# Reading replacements at a nanobody interface with polymer-forming cytoskeletal protein

Target, polymer-forming cytoskeletal protein from Bacteroidales (possibly one domain of it): MSKENETQSSQYNIIAAGTKMTGDITSDTNFRLDGQINGTLKCRGKVIIGQNGAMEGTLECINAEILGKFTGKLVVTEALHLKATSRVEGEIKTKILSVEPNAKFTGNCDMSQANGPQPQNPQLKK

Starting binder, a nanobody numbered sequentially from its first residue: QVQLQESGGGLVQAGGSLRLSCAASGSISSFSLMGWYRQAPGKQREFVAISLSGGTAYAGSVKGRFTISRDNAKNTVYLQMNSLEPEDTAVYYCNVQQGSGAYWGQGTQVTVSA

Computed backbone of the complex, before any changes:
């Protein structure tokens, strides 16, 4: 990974600690959860569940880092990182799974090579 | 430093519609969270809807009936409430979260009669 990610090239929708939401969330932009969600989160980017964050339900996104608690179904099309403080229970579907020492996961993980998205137009590098 | 001015509440019959507006004064980032919570008598304040940058969030009880929208040029968030039910009766509060700050409006009463 280049240092480009460390230069803050992206901003996050942030659900602050103390916020509790029951419902359905969509986000085309990166999303950080420091509060609590019960329901569905569909994000077209990266999701971070902070160490004090918690979610129960279905999370669909491109990349994820879990430091806090998750119960339910995780569908992460590229990479899921379970950090050392994470506690995850349920089902994971992801291409890449990284698990730090002391992370806790109970459940099933599917990393099968199911057919991915249809080929897209080549991306121009400008 | 952010002041919120709510409007659009009132009395409506079940099945009817209302549109709430909340205009924010001051400088508002497109990544601020602007949305609505509500509180019925004797109940805890509960989440209704929030507009995110490139996204939305809805409470399950209002999804499909309420639509949140936002006009960044006017620093205004709207809540279109359709198919109103008596259970939607509450004081609706505008909420803006920006940086480490959270700002609340004074609330506007919505009453849905049977």

Nothing here is measured: the structures are modelled, and each stated effect on binding is a computer's judgement of the interface, not a laboratory result.

## 1. F31G with T56N

Q: In the binder, F31 (CDR1) packs against the target's Q11 and Y12, while T56 (CDR2) hydrogen-bonds to the target's T26 through both backbone and side chain. What happens when F31G and T56N come together?

A: Computed binding goes down by a large margin, and the parent sequence stays as it is. The model no longer settles on a placement it trusts, so there are no new contacts to read. Glycine has no side chain to replace the phenylalanine ring, which may be part of the reason, but the pair cannot be separated.

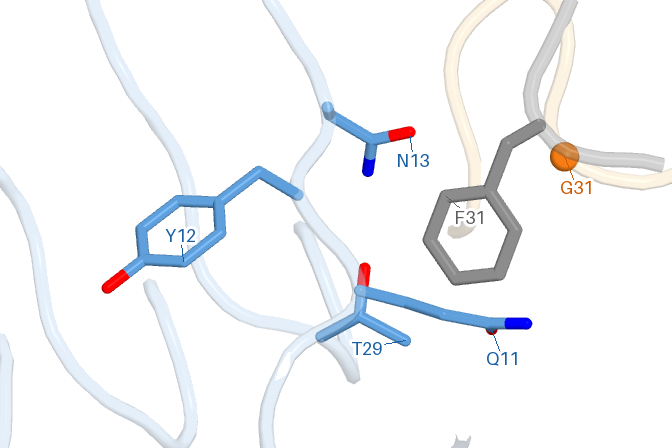
F31G on the binder, with the old side chain in gray, the new one in orange and the target's Q11, Y12, N13 and T29 in blue. These views use one predicted model apiece and draw its polar contacts as dashes; the description keeps to bonds found in a majority of the models.

## 2. T56P with A57D

Q: T56 again offers its hydrogen bonds to the target's T26, and its CDR2 neighbor A57 packs on the target's I25. How does the candidate with T56P and A57D fare?

A: The modelled interaction gets much weaker, so neither replacement is kept. No reliable pose emerges. Proline often disrupts backbone hydrogen bonding, and aspartate brings a charge toward greasy I25; either could contribute, and this candidate does not say which.

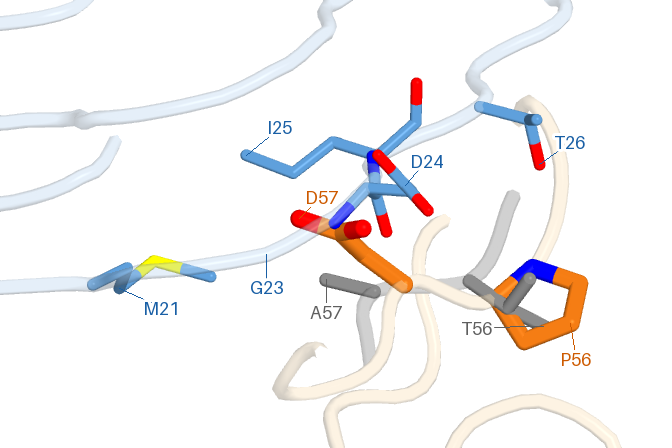
T56P and A57D laid onto the earlier design's pose, with the target's M21, G23, D24, I25 and T26.

## 3. F31S with G54Y

Q: F31 covers the target's Q11 and Y12. G54, in CDR2, pairs backbone to backbone with the target's D28. Can the binder take F31S and G54Y at once?

A: Not according to the model: computed binding drops steeply and the parent sequence is unchanged. The binder's position becomes uncertain. Serine is small and polar where an aromatic ring sat, and tyrosine is far bulkier than glycine, so both are plausible culprits.

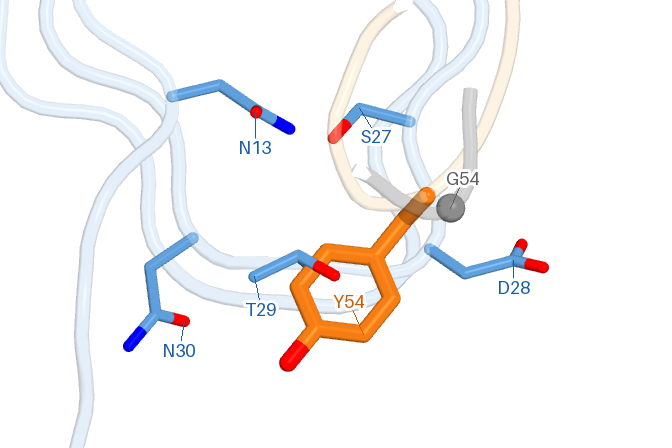
G54Y laid onto the earlier design's pose, with the target's N13, S27, D28, T29 and N30.

## 4. S53R with G55Y

Q: Two CDR2 neighbors change here. The backbone of S53 hydrogen-bonds to the target's N13 and T29, and G55 lies near the target's T26 and S27 with very little contact. What do S53R and G55Y do?

A: The modelled interaction becomes far weaker, and the parent sequence carries on without them. The prediction gives no dependable contacts for either new residue. Both side chains are much larger than the ones they replace, so crowding is a reasonable guess, though not one that can be pinned on a single position here.

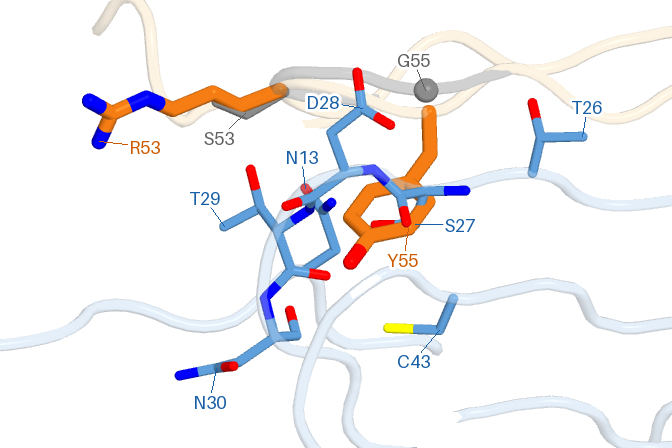
S53R and G55Y laid onto the earlier design's pose, with the target's N13, T26, S27, D28, T29, N30 and C43.

## 5. G55Y

Q: Now G55Y stands alone. The glycine makes only slight contact with the target's T26 and S27. Does a large aromatic side chain find something to hold?

A: Computed binding falls sharply, and glycine stays. With nothing else altered, this loss belongs to G55Y itself, and it is enough to account for a large drop whenever this replacement is present. The pose is again untrustworthy. Tyrosine's bulk probably does not fit where glycine passes close to the target.

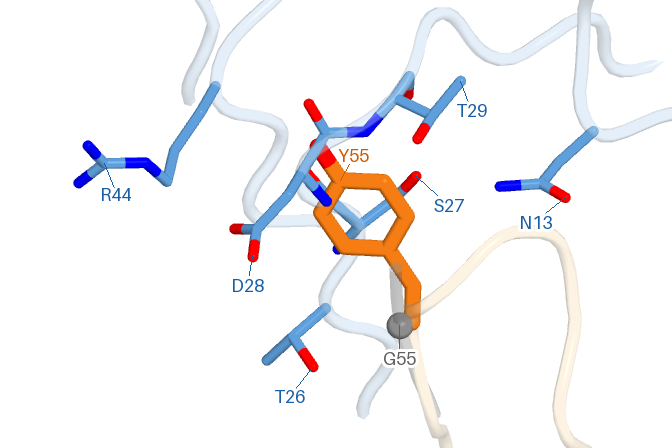
G55Y laid onto the earlier design's pose, with the target's N13, T26, S27, D28, T29 and R44.

## 6. A57M

Q: A57 packs its small side chain on the target's I25. Methionine is also hydrophobic but much longer. What does A57M do by itself?

A: The modelled interaction weakens greatly, so alanine remains. The model loses confidence in how the two proteins meet. Since methionine keeps the greasy character, size is the likelier problem.

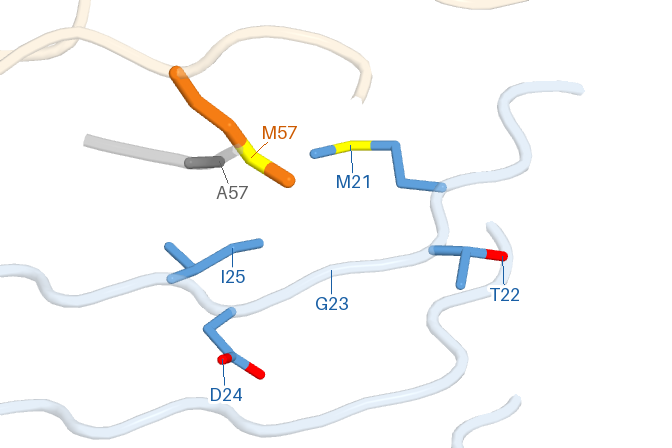
A57M on the binder, with the target's M21, T22, G23, D24 and I25.

## 7. F31H with G55Y

Q: This candidate joins F31H, at the residue packing on the target's Q11 and Y12, to G55Y, at the glycine close to the target's T26 and S27. What is the result?

A: A large decline in computed binding; the parent sequence is retained. No credible pose is found. G55Y alone already produces a decline of this kind, so the candidate reveals little about histidine at position 31.

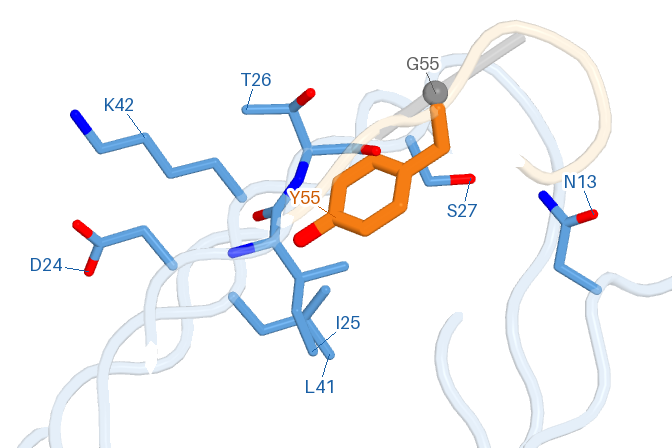
G55Y laid onto the earlier design's pose, with the target's N13, D24, I25, T26, S27, L41 and K42.

## 8. F31H with S53N

Q: F31H appears again, now beside S53N. The old phenylalanine packs on the target's Q11 and Y12, and the backbone of S53 hydrogen-bonds to the target's N13 and T29. How do they do together?

A: Computed binding goes down, though less drastically than in the candidates above, and the parent sequence holds. H31 packs on the target's S9 and Q11, leaving Y12. N53 keeps both backbone hydrogen bonds, and the binder's Y37 gains packing on the target's T19. Histidine is more polar than phenylalanine, which may suit this patch less well, but S53N could also play a part.

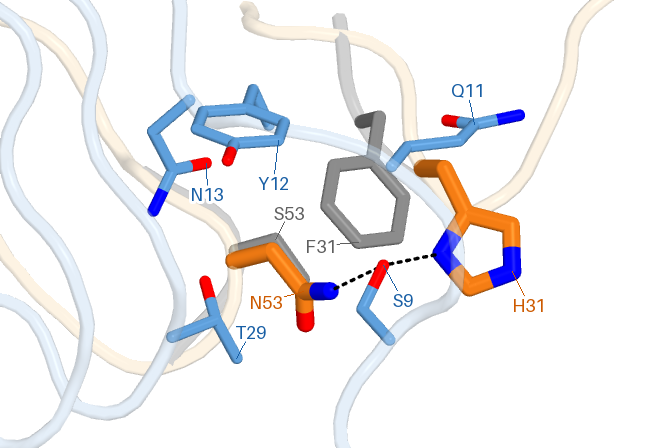
F31H and S53N on the binder, with the target's S9, Q11, Y12, N13 and T29.

## 9. F31Y

Q: Tyrosine keeps an aromatic ring and adds a hydroxyl group. F31 packs on the target's Q11 and Y12; does F31Y, alone, do as well?

A: The modelled interaction gets weaker, so phenylalanine stays. Y31 packs on the target's S10, Q11 and T29 but gives up Y12, while the binder's I50 gains packing on the target's M21. More neighbors do not make a better computed result here. The added polarity is a possible reason.

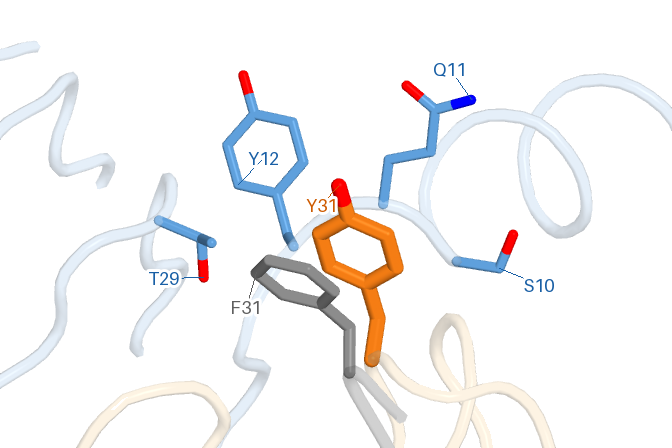
F31Y with the old binder laid onto the new pose, and the target's S10, Q11, Y12 and T29.

## 10. L33V with G54H

Q: L33, in CDR1, only grazes the target's N13, I14 and I15. G54 holds a backbone-to-backbone hydrogen bond with the target's D28. What follows from L33V and G54H?

A: Computed binding drops a long way, and both replacements are set aside. No confident arrangement survives. L33V is a mild change between hydrophobic residues, whereas histidine adds real bulk at a glycine, so G54H looks the likelier cause, without proof.

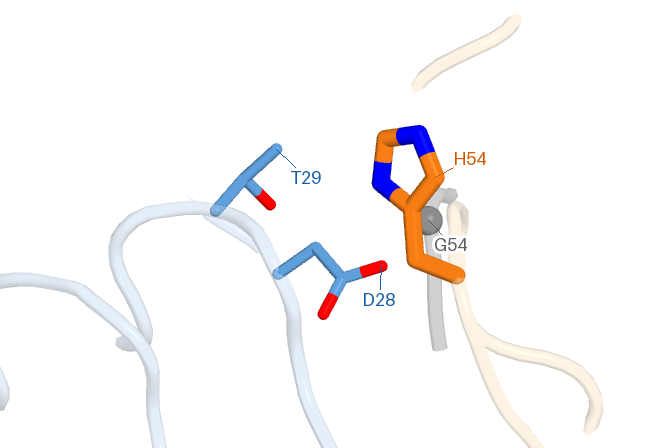
G54H on the binder, with the target's D28 and T29.

## 11. F31V with L52F

Q: F31 packs on the target's Q11 and Y12; L52, in CDR2, packs on the target's N13 and F31. Here the aromatic ring leaves one position and arrives at the other, as F31V and L52F. Is the exchange tolerated?

A: It is not: the modelled interaction is much weaker, and the parent sequence remains. The pose cannot be trusted. Valine is hydrophobic but not aromatic, and may cover less of the target than phenylalanine does. The share owed to L52F is unknown.

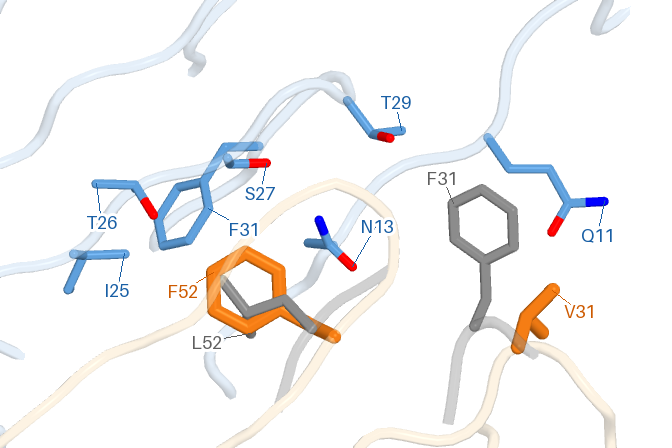
F31V and L52F laid onto the earlier design's pose, with the target's Q11, N13, I25, T26, S27, T29 and F31.

## 12. T56Y with Y58I

Q: T56 hydrogen-bonds to the target's T26 through backbone and side chain, and Y58 pairs backbone to backbone with the target's D24. What do T56Y and Y58I bring?

A: Computed binding goes up, and both replacements enter the parent sequence. Y56 keeps the backbone pairing with T26 and now packs on it, though the threonine's other hydrogen bonds are gone. I58 keeps its backbone pairing with D24. Tyrosine's larger surface may help at 56, but the gain belongs to the pair.

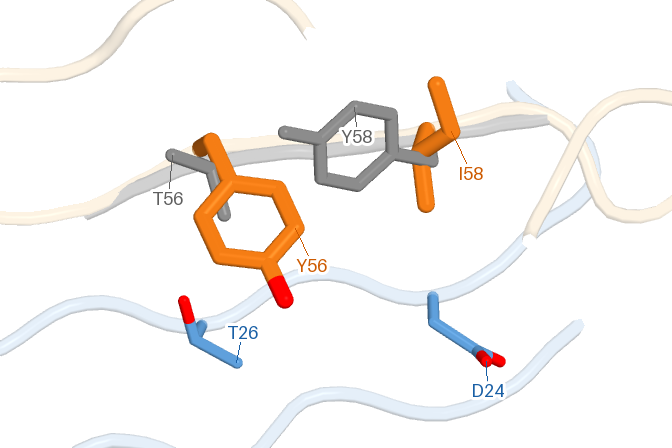
T56Y and Y58I on the binder, with the target's D24 and T26.

## 13. A57G

Q: With Y56 and I58 in place, A57 still packs on the target's I25. What if A57G removes even that small side chain?

A: The modelled interaction gets stronger, and G57 joins the parent sequence. This happens although G57 only skims the target's D24 and I25, and although the binder's F31 loses packing on Y12 and L33 loses it on I15. Elsewhere, the side chain of the binder's Q97 gains a hydrogen bond to the backbone of the target's A16, which may help. The contacts give only a partial explanation.

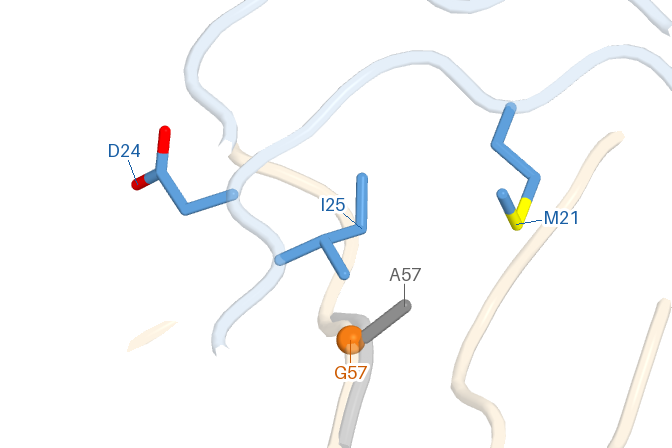
A57G on the binder, with the target's M21, D24 and I25.

## 14. L33N with I58Y

Q: L33 makes little contact with the target's N13, I14 and I15, and I58 pairs with the target's D24 through backbone alone. What changes with L33N and I58Y, the second of which restores the starting residue?

A: Computed binding goes up again, and both are carried forward. The side chain of N33 hydrogen-bonds to the backbone of the target's I14, and Y58 keeps the pairing with D24. Packing also appears between the binder's F31 and the target's Y12, F47 and I25, and Y56 and T26. A polar side chain able to reach I14's backbone is a likely benefit, but I58Y shares the result.

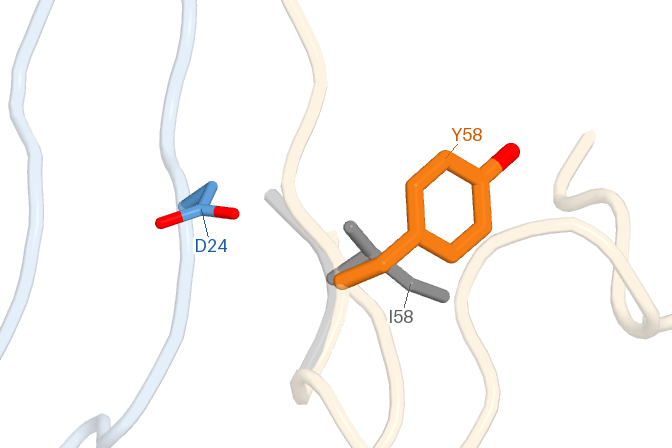
I58Y on the binder, with the target's D24.

## 15. I50D

Q: I50, in CDR2, packs on the target's M21. What does a negative charge do there, with I50D as the only replacement?

A: The modelled interaction weakens severely, and isoleucine stays. No pose is predicted with confidence. Aspartate is charged and M21 is hydrophobic, a mismatch that probably explains much of the loss.

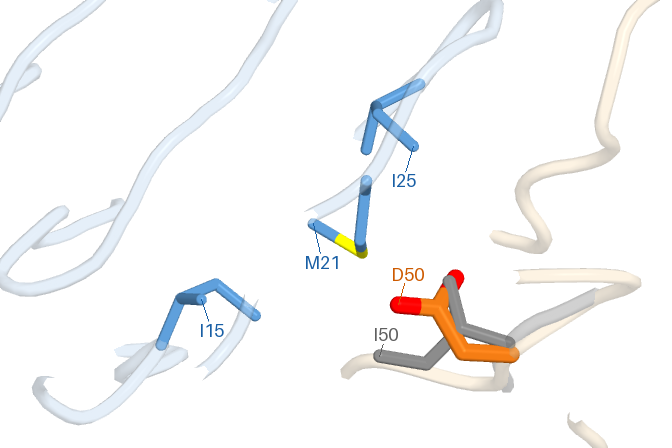
I50D laid onto the earlier design's pose, with the target's I15, M21 and I25.

## 16. L52W with S53A

Q: L52 packs on the target's N13 and F31, and the backbone of S53 hydrogen-bonds to the target's N13 and T29. Does the candidate with L52W and S53A improve on that?

A: Computed binding falls heavily, so the parent sequence stands. Yet W52 packs on more of the target: N13, I25, S27 and F31. N33 also gains a hydrogen bond to N13. Against this, A53 loses both backbone hydrogen bonds, and the binder's F31 loses its packing on Y12 and T29. Tryptophan's size may disturb its surroundings, but the two replacements cannot be told apart.

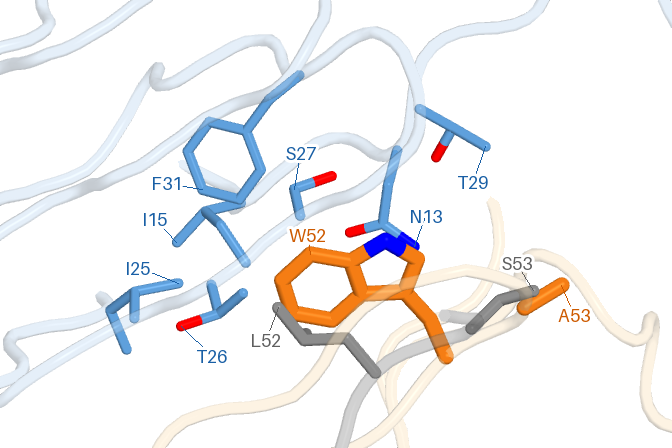
L52W and S53A on the binder, with the target's N13, I15, I25, T26, S27, T29 and F31.

## 17. G54N

Q: G54 pairs backbone to backbone with the target's D28. Asparagine is smaller than the tyrosine and histidine seen at this position; how does G54N do alone?

A: The modelled interaction gets weaker, and glycine is kept. N54 preserves the pairing with D28 and packs on T29, and the side chain of S53 gains a hydrogen bond to N13. However, the backbone of S53 lets go of T29, and the binder's F31 loses Y12 and T29. Even a modest side chain here seems to cost contacts nearby.

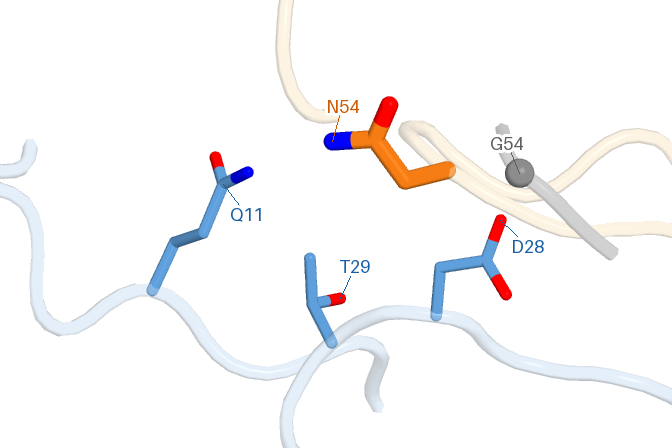
G54N on the binder, with the target's Q11, D28 and T29.

## 18. N33Y with Y56L

Q: The side chain of N33 hydrogen-bonds to the backbone of the target's I14, while Y56 pairs with and packs on the target's T26. What do N33Y and Y56L do?

A: Computed binding goes down, and the parent sequence keeps N33 and Y56. Y33 actually gains: it hydrogen-bonds to the backbone of Y12 and I14 and packs on N13 and I14. L56 holds T26 through backbone hydrogen bonds but no longer packs on it, and F31 again loses Y12 and T29. Leucine's lack of an aromatic ring may matter, though N33Y may be equally to blame.

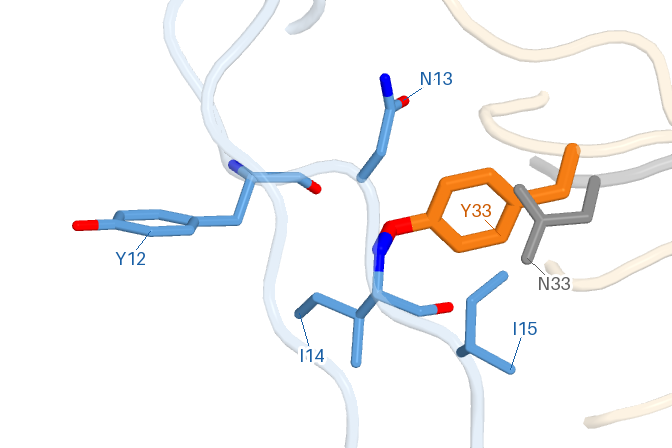
N33Y on the binder, with the target's Y12, N13, I14 and I15.

## 19. F31Y with L52E

Q: F31 now packs on the target's Q11, Y12 and T29, and L52 on the target's N13 and F31. What is the effect of F31Y plus L52E?

A: A severe loss in computed binding, and neither replacement is adopted. The model offers no reliable pose. F31Y alone gives a smaller loss in the starting sequence, so the charge of glutamate near the target's F31 is a plausible added burden, not an isolated one.

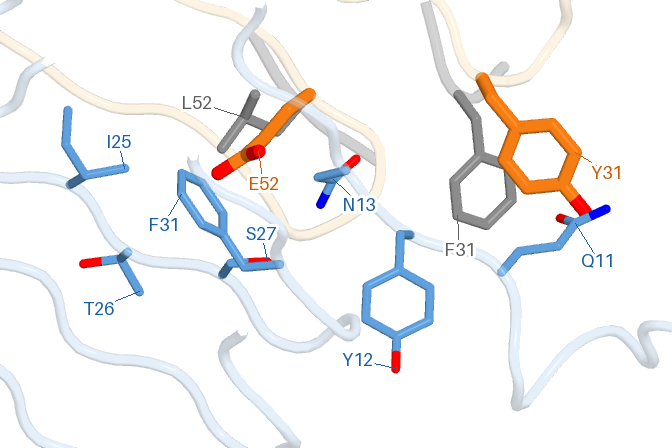
F31Y and L52E laid onto the earlier design's pose, with the target's Q11, Y12, N13, I25, T26, S27 and F31.

## The best sequence and what this target wants

The overall best is the parent sequence reached with L33N and I58Y. It differs from the start by L33N, T56Y and A57G, and its computed binding is far stronger.

Final binder: QVQLQESGGGLVQAGGSLRLSCAASGSISSFSNMGWYRQAPGKQREFVAISLSGGYGYAGSVKGRFTISRDNAKNTVYLQMNSLEPEDTAVYYCNVQQGSGAYWGQGTQVTVSA

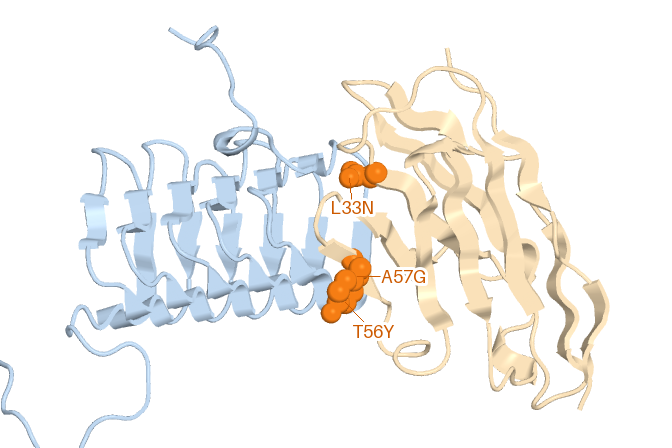
The whole final complex, with the target in pale blue, the binder in pale orange and the side chains that differ from the start as orange spheres.

The predictions favor a CDR2 that lies along the target with its backbone hydrogen bonds intact: G54 to D28, Y56 to T26, Y58 to D24, and S53 to N13 and T29. Small residues matter along this stretch. Glycine is favored at 54 and 55, where G54N and G55Y each do harm alone. At 57, glycine does better than alanine, and methionine does much worse.

Around this stretch, the favored side chains are hydrophobic. Phenylalanine is best at 31, against the target's Q11, Y12 and T29; every replacement tried there accompanies a loss, but only F31Y is tested alone. Isoleucine at 50 suits M21, and a charge there is strongly disfavored. Leucine at 52 is the safest choice, although phenylalanine, tryptophan and glutamate were all tried alongside other replacements.

Asparagine at 33 and tyrosine at 56 belong to the best sequence, but each arrived with a partner, so their own contributions remain uncertain. At 58, both tyrosine and isoleucine keep the backbone pairing, and neither is clearly preferred. K63, never varied, forms a salt bridge with D24 and is sensibly left alone.

What to avoid, then, is bulk at the CDR2 glycines, charge facing the target's hydrophobic residues, and the assumption that more contacts mean stronger predicted binding.